Side-chain changes in a minibinder against a formylmethanofuran dehydrogenase subunit E domain protein

Target sequence: MIFSPYARVGRDLPAVLLMLSVFVLPGGARAQTTTPQEWIEIGTRAHGGFGALIPIGIRIGLDALQRLKTSPRGVIVRYRSGETAPCPCVADGIMVATQASPGQGTLKVLDEKAGQGLLLDVEIEDRKTGATLRYRVASRWLPQVVTWNKTLDPLGRYQAVMAADALFEVAGP

Starting binder sequence: GRELLDFDPDDPREMRRAFRQIAREAFGGDERRAERVMRRIINSPRYSPQRAYRATMRYTDDEDVQFDFWYYLYEARKR

Co-folded model of the target and the binder:
Amino acid sequence: MIFSPYARVGRDLPAVLLMLSVFVLPGGARAQTTTPQEWIEIGTRAHGGFGALIPIGIRIGLDALQRLKTSPRGVIVRYRSGETAPCPCVADGIMVATQASPGQGTLKVLDEKAGQGLLLDVEIEDRKTGATLRYRVASRWLPQVVTWNKTLDPLGRYQAVMAADALFEVAGP
Amino acid sequence: GRELLDFDPDDPREMRRAFRQIAREAFGGDERRAERVMRRIINSPRYSPQRAYRATMRYTDDEDVQFDFWYYLYEARKR
């Protein structure tokens, strides 16, 4: 009998292919970047909704972590709300982005109000170095926040906030 | 999904439509009660945007309805 069931034998190197597949497919860590939809889900669960004030807080928090070159849980947040703001709700977006929180004692909404013409005035301090950023959003943004809430769904609100030009002023460290 | 509150606050017909939507969503359609509550909030000697927003929370637990209600009050107060 000259017919071999193994006419094509032995170039099957499953161990080599598995090693290459394992080496080539370490993608789990890269797949964990936070998407807009994930921010919406986290923000909504933490706050109870996703009005445009929430992604404003997320944007500020992420900007602070980048500028301070630090990671979540690495900052202290001291928040002042403006007199025309409906609520200090931007602070919840900052909490979501930075993991600074009332329970850890690393996020506080102060009794002191932001100065005239401000929707908010927030200090974000690196816990290890003491380097402090200060963010201000002008109260003139309130009509725009209202318009975004009236006309956009949560994804639209997130996208509009992330694309907004000159949304905040930042100073420091 | 919930209907977005979209109205021109300078148009009285659209303001009335917005009022009726808020009455449906936050007051079970009781427009007379909604009007009494809204006038009490707007005319408070201690009125502020933040106090008005907190007041909306007594009538609904839906954040979008709370914000729509607050915005209606904010625009109605200016007029």
């Amino acid at each position: 009998m000259i017919f071999s069931p193994y006419a094509r034998v032995g170039r099957d190197l499953p161990a080599v292919l598995l090693m290459l597949s394992v080496f080539v497919l370490p993608g789990g860590a890269r797949a964990q970047t936070t998407t807009p939809q994930e921010w919406i889900e986290i923000g909504t669960r933490a706050h109870g909704g996703f009005g445009a004030l929430i992604p404003i807080g997320i944007r500020i928090g992420l900007d602070a972590l980048q500028r301070l070159k630090t990671s979540p849980r690495g900052v202290i947040v001291r928040y002042r709300s403006g007199e025309t703001a409906p609520c200090p709700c931007v602070a919840d977006g900052i909490m979501v982005a930075t993991q600074a929180s009332p329970g850890q004692g690393t996020l506080k909404v102060l009794d002191e109000k932001a100065g005239q013409g401000l929707l908010l005035d927030v200090e974000i301090e690196d816990r290890k170095t003491g380097a402090t950023l200060r963010y201000r959003v002008a109260s003139r943004w309130l009509p725009q926040v209202v318009t975004w809430n009236k006309t956009l769904d949560p994804l639209g609100r997130y996208q509009a906030v992330m694309a907004a030009d000159a949304l905040f002023e930042v100073a420091g460290p | 999904g919930r209907e977005l509150l979209d109205f021109d606050p300078d148009d009285p017909r659209e303001m009335r439509r917005a009022f009726r939507q808020i009455a449906r969503e936050a007051f079970g359609g009781d427009e007379r009660r909604a009007e009494r509550v809204m006038r009490r909030i707007i005319n408070s000697p201690r009125y502020s945007p933040q106090r008005a927003y907190r007041a909306t929370m007594r009538y609904t637990d839906d954040e979008d309805v709370q914000f729509d209600f607050w915005y209606y009050l904010y625009e109605a107060r200016k007029r």

The target was a formylmethanofuran dehydrogenase subunit E domain-containing protein from Alphaproteobacteria, and the binder was a 79-residue minibinder. All structures and binding effects described here were computed, not measured.

The site combined target loops around Gly49 and Pro86 with a helix that included Leu142 through Thr151. From the binder's fourth helix, Trp70 rested against the target's Pro86 and Leu142, Phe67 against Val146 and Asn149, and Tyr71 against Val146 and Lys150. Earlier in that helix, Glu63 hydrogen-bonded to the target's His47 and Phe50 backbone, and Asp64 formed a salt bridge with its Arg157. The binder's third helix met the target's Pro86 loop through Pro49, Gln50 and Tyr53.

Each candidate carried one change to the binder and was compared with the incumbent, the best design up to that point.

Isoleucine in place of Trp70 was a probable impairment, and a large one. In the incumbent, this fourth-helix tryptophan spanned the target's Pro86 and Leu142, joining the loop and helical sides of the site. The candidate could not be placed reliably on the target, so its contacts were unknown. Isoleucine is also hydrophobic, but presumably could not cover the surface that a broad indole ring did.

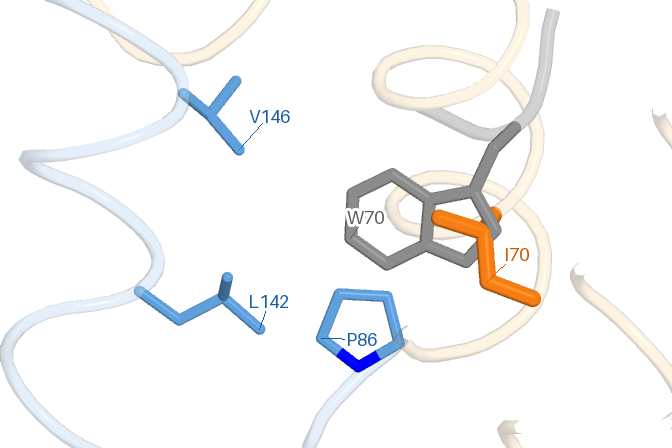
Isoleucine (orange) in place of the binder's Trp70 (gray), with target residues Pro86, Leu142 and Val146 in blue. The close-ups each come from a single predicted structure, whose polar contacts are dashed; only those that persist from model to model count as bonds in the text.

The candidate with methionine in place of Trp70 was expected to bind far less avidly than the incumbent. Again no trustworthy bound arrangement emerged. Methionine is longer and more flexible than isoleucine, so the two results together suggested that the space between the target's Pro86 and Leu142 called for a large, flat side chain.

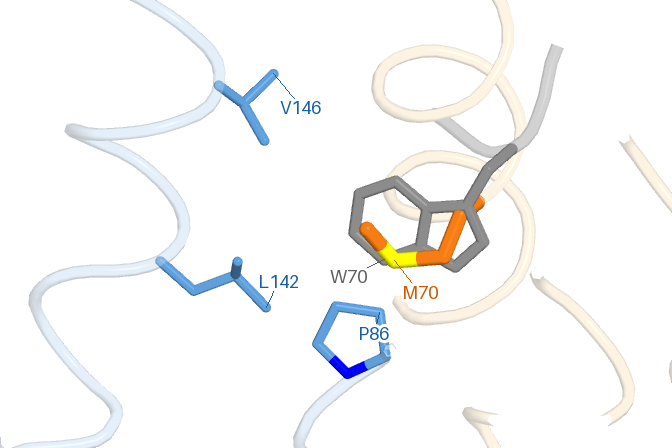
Methionine in place of Trp70, with target residues Pro86, Leu142 and Val146.

According to the model, isoleucine in place of Gln50 likely diminished binding. From the third helix, glutamine had leaned on the target's Pro86 and hydrogen-bonded to its Lys113. Isoleucine only grazed these residues, along with Ala85 and Cys87, and a new contact between binder Phe67 and target Val145 did not compensate. A bulky, branched side chain with no polar group may have fitted this partly polar spot poorly.

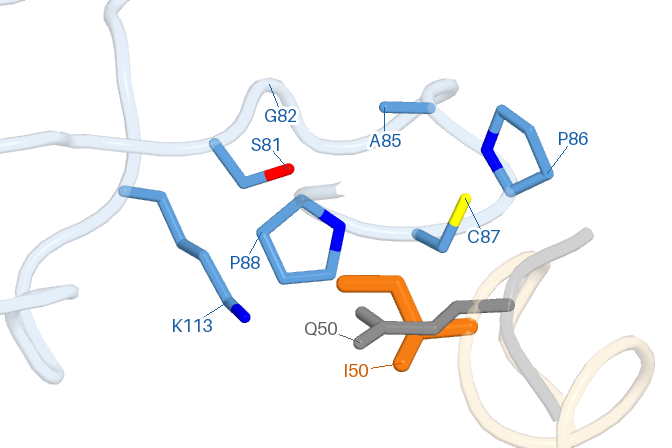
Isoleucine in place of Gln50, with target residues including Ala85, Pro86, Cys87 and Lys113.

Isoleucine in place of Thr56 yielded a binder predicted to grip about as firmly as the incumbent, and it was not kept. Neither side chain made lasting contact with the target from this third-helix position, so the added hydrophobic surface apparently had nothing to engage.

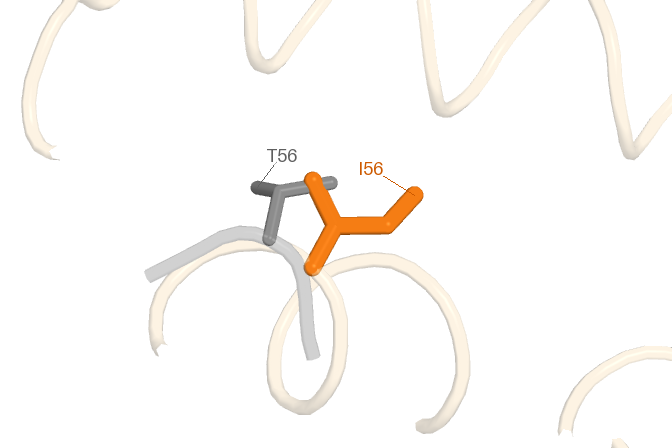
Isoleucine in place of Thr56, with no target residue near enough to be drawn.

Leucine in place of Pro49 came out as a probable impairment. Both residues sat against the target's Thr84 from the third helix, so the contacts did not explain the loss. The longer leucine may have been harder to accommodate beside the loop.

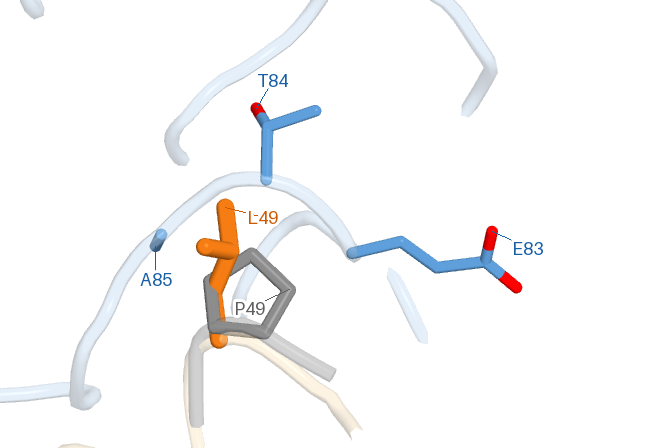
Leucine in place of Pro49, with target residues Glu83, Thr84 and Ala85.

With phenylalanine in place of Asp68, the candidate was expected to bind more avidly, and it became the incumbent. The aspartate, on the fourth helix, had no stable partner on the target, whereas the new ring lay against the target's Lys150. The neighboring binder residue, Phe67, also gained contact with target Val145. An acid might seem the natural partner for lysine, but lysine's charge sits at the end of a hydrocarbon chain, and covering that chain plausibly supplied the gain.

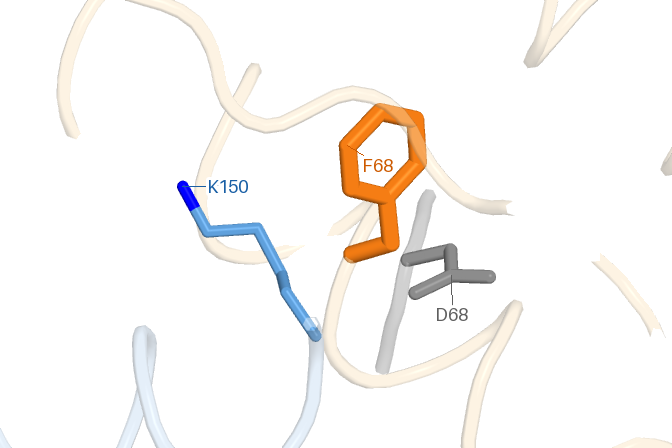
Phenylalanine in place of Asp68, with target residue Lys150.

By the model's account, glutamate in place of Asp64 likely had little effect on binding. The longer acid kept the salt bridge from the fourth helix to the target's Arg157. Elsewhere, binder Glu63 lost its hydrogen bonds to the target's His47 and to the backbone of Phe50 and Gly51, while binder Phe7 picked up a backbone hydrogen bond to target Lys150. These shifts may have offset each other, and Asp64 stayed.

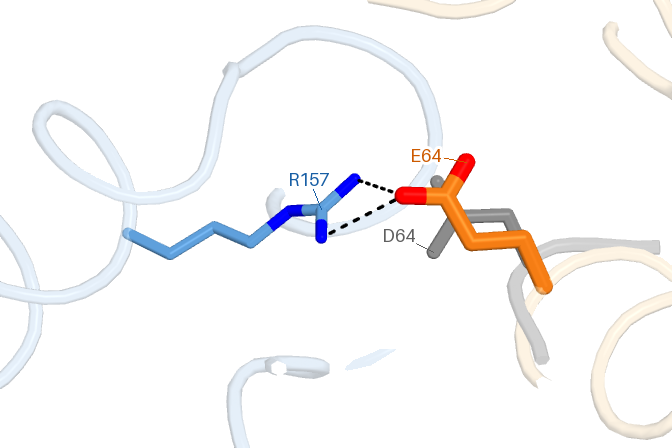
Glutamate in place of Asp64, with target residue Arg157.

Alanine in place of Gln50 gave a binder whose computed grip roughly matched the incumbent's, so glutamine remained. In this incumbent, Gln50 rested on the target's Pro86 without the earlier hydrogen bond to Lys113, and alanine merely brushed Ala85 and Pro86. Since most of the side chain could go at little cost, isoleucine's penalty may have reflected its shape, although it had been tested in a different background.

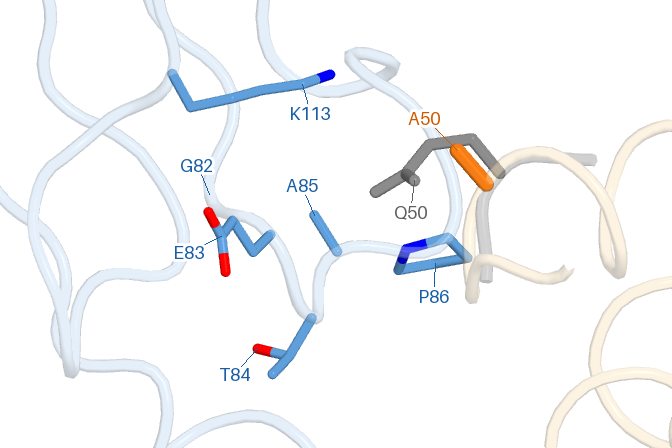
Alanine in place of Gln50, with target residues including Ala85, Pro86 and Lys113.

Valine in place of Pro49 was a probable wash and was not carried forward. Like proline and leucine, it contacted the target's Thr84. The proline ring therefore seemed dispensable, and compact size was the likelier requirement.

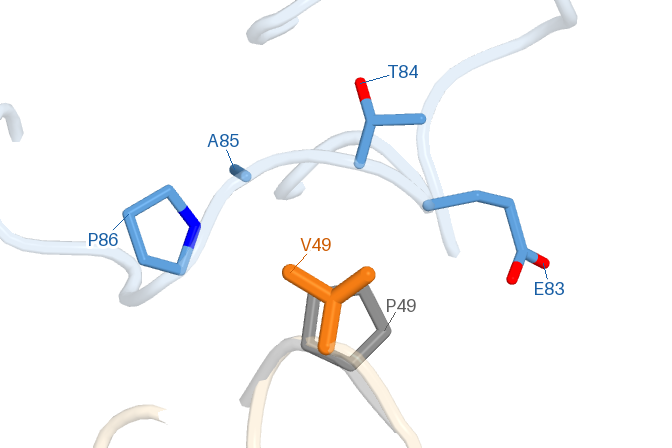
Valine in place of Pro49, with target residues Glu83, Thr84, Ala85 and Pro86.

The candidate with glutamate in place of Gln50 was predicted to bind much as the incumbent did, and was set aside. It traded contact with the target's Pro86 for a hydrogen bond to Ser81 and a salt bridge with Lys113. Charged groups must shed some bound water to pair up, which may be why these attractive-looking contacts brought no net benefit.

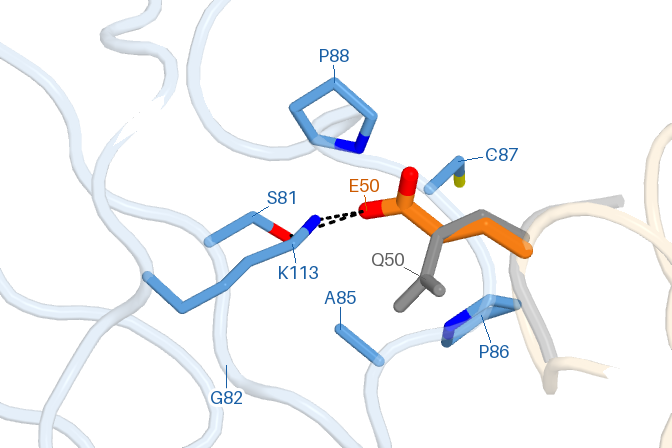
Glutamate in place of Gln50, with target residues including Ser81, Pro86 and Lys113.

The model indicated that glycine in place of Ala18 likely enhanced binding, and this change joined Phe68 in a new incumbent. Neither residue made persistent contact with the target from the first helix, so the contacts offered no explanation. Glycine usually destabilizes a helix, though removing a methyl group might have let the binder's helices settle differently.

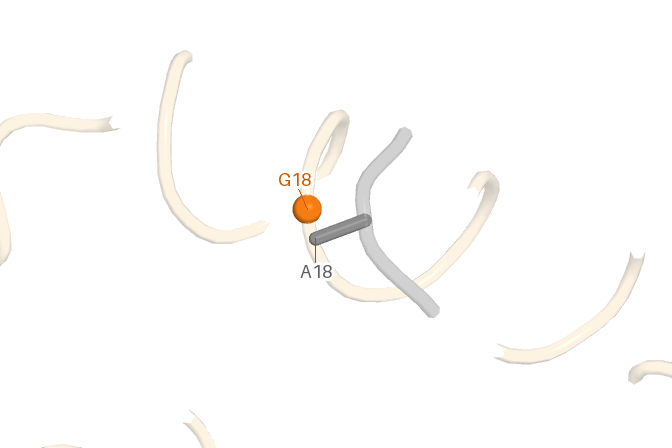
Glycine in place of Ala18, with no target residue close enough to show.

Tyrosine in place of Phe67 produced a binder predicted to grip less firmly than the incumbent. From the fourth helix, phenylalanine had nestled among the target's Leu53, Pro86, Leu142, Val145 and Val146, whereas tyrosine retained only Leu53. A hydroxyl is costly to bury among nonpolar side chains, and it probably displaced the ring from this pocket.

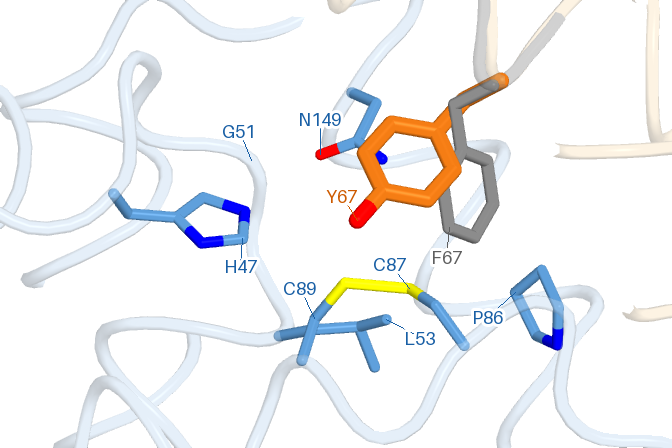
Tyrosine in place of Phe67, with target residues including His47, Leu53, Pro86 and Asn149.

Threonine in place of Tyr74 amounted to a probable wash, leaving the incumbent unchanged. The tyrosine, late in the fourth helix, had lain against the target's Thr84, while the shorter threonine held no consistent contact. That interaction apparently contributed little.

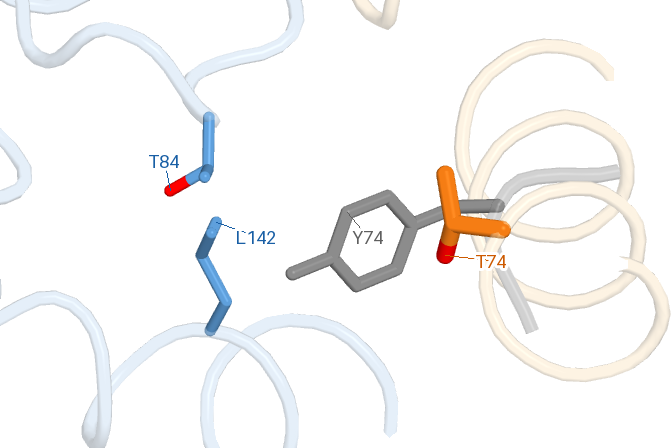
Threonine in place of Tyr74, with target residues Thr84 and Leu142.

With tyrosine in place of Leu5, the candidate was expected to bind about as avidly as the incumbent, and leucine stayed. This residue in the binder's N-terminal loop had made a backbone hydrogen bond to the target's Lys150, which tyrosine only skimmed. Neither that bond nor a larger side chain seemed decisive.

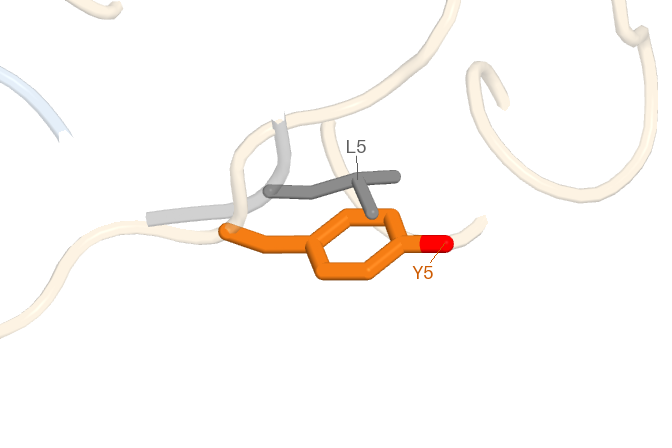
Tyrosine in place of Leu5, with no target residue near enough to be drawn.

In the model, arginine in place of Leu4 likely enhanced binding, and the candidate became the incumbent. Leucine had only brushed the target's Lys150, and arginine made equally light contact with its Thr147. The new interactions arose further along the binder's N-terminal loop: Leu5 settled on target Pro143, while Asp6 gained a backbone hydrogen bond to target Thr147 and rested against Thr151. Arginine, being more comfortable in water than leucine, may have helped by favoring a different lie of the loop.

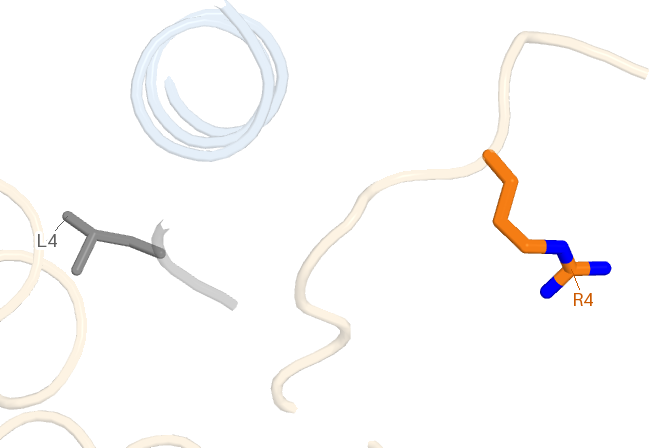
Arginine in place of Leu4, with the old binder laid onto the new pose and no target residue close enough to show.

Tyrosine in place of Phe68 yielded a binder computed to grip less firmly than the incumbent. The fourth-helix ring still lay on the target's Lys150, but binder Asp6 lost contact with target Thr151, and binder Phe7 with Lys150. The added hydroxyl may have disturbed the N-terminal loop where it gathered around the same lysine.

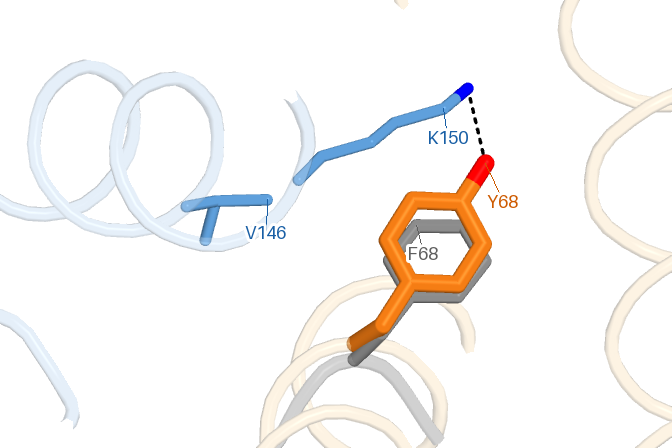
Tyrosine in place of Phe68, with target residues Val146 and Lys150.

The best design overall carried arginine in place of Leu4, glycine in place of Ala18 and phenylalanine in place of Asp68. It was predicted to be far better than the starting binder, and its interface was modelled with confidence.

Final binder sequence: GRERLDFDPDDPREMRRGFRQIAREAFGGDERRAERVMRRIINSPRYSPQRAYRATMRYTDDEDVQFFFWYYLYEARKR

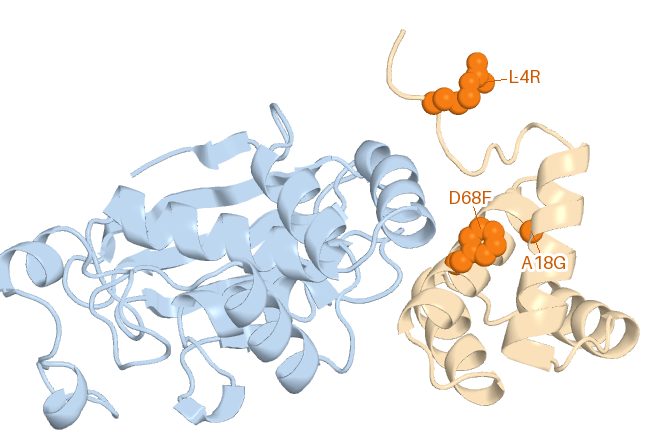
The whole final complex, with the target in pale blue, the binder in pale orange and the side chains that differ from the start as orange spheres.

Taken together, the predictions favored a binder that presented aromatic rings from its fourth helix: tryptophan at 70 across the target's Pro86 and Leu142, phenylalanine at 67 in the nonpolar pocket, and phenylalanine at 68 against the target's Lys150. Smaller aliphatic replacements at 70 and a ring hydroxyl at 67 or 68 were the things to avoid. Either acid at binder position 64 served the target's Arg157. The binder's Tyr53, Glu63 and Tyr71 also lined the interface, but were never varied.

Around that core, the predictions favored a compact proline or valine over leucine at binder position 49, and glutamine, alanine or glutamate over isoleucine at 50. They also favored glycine at 18, for reasons that remained unclear, and arginine at 4, with the binder's N-terminal loop lying along the target helix from Pro143 to Thr151.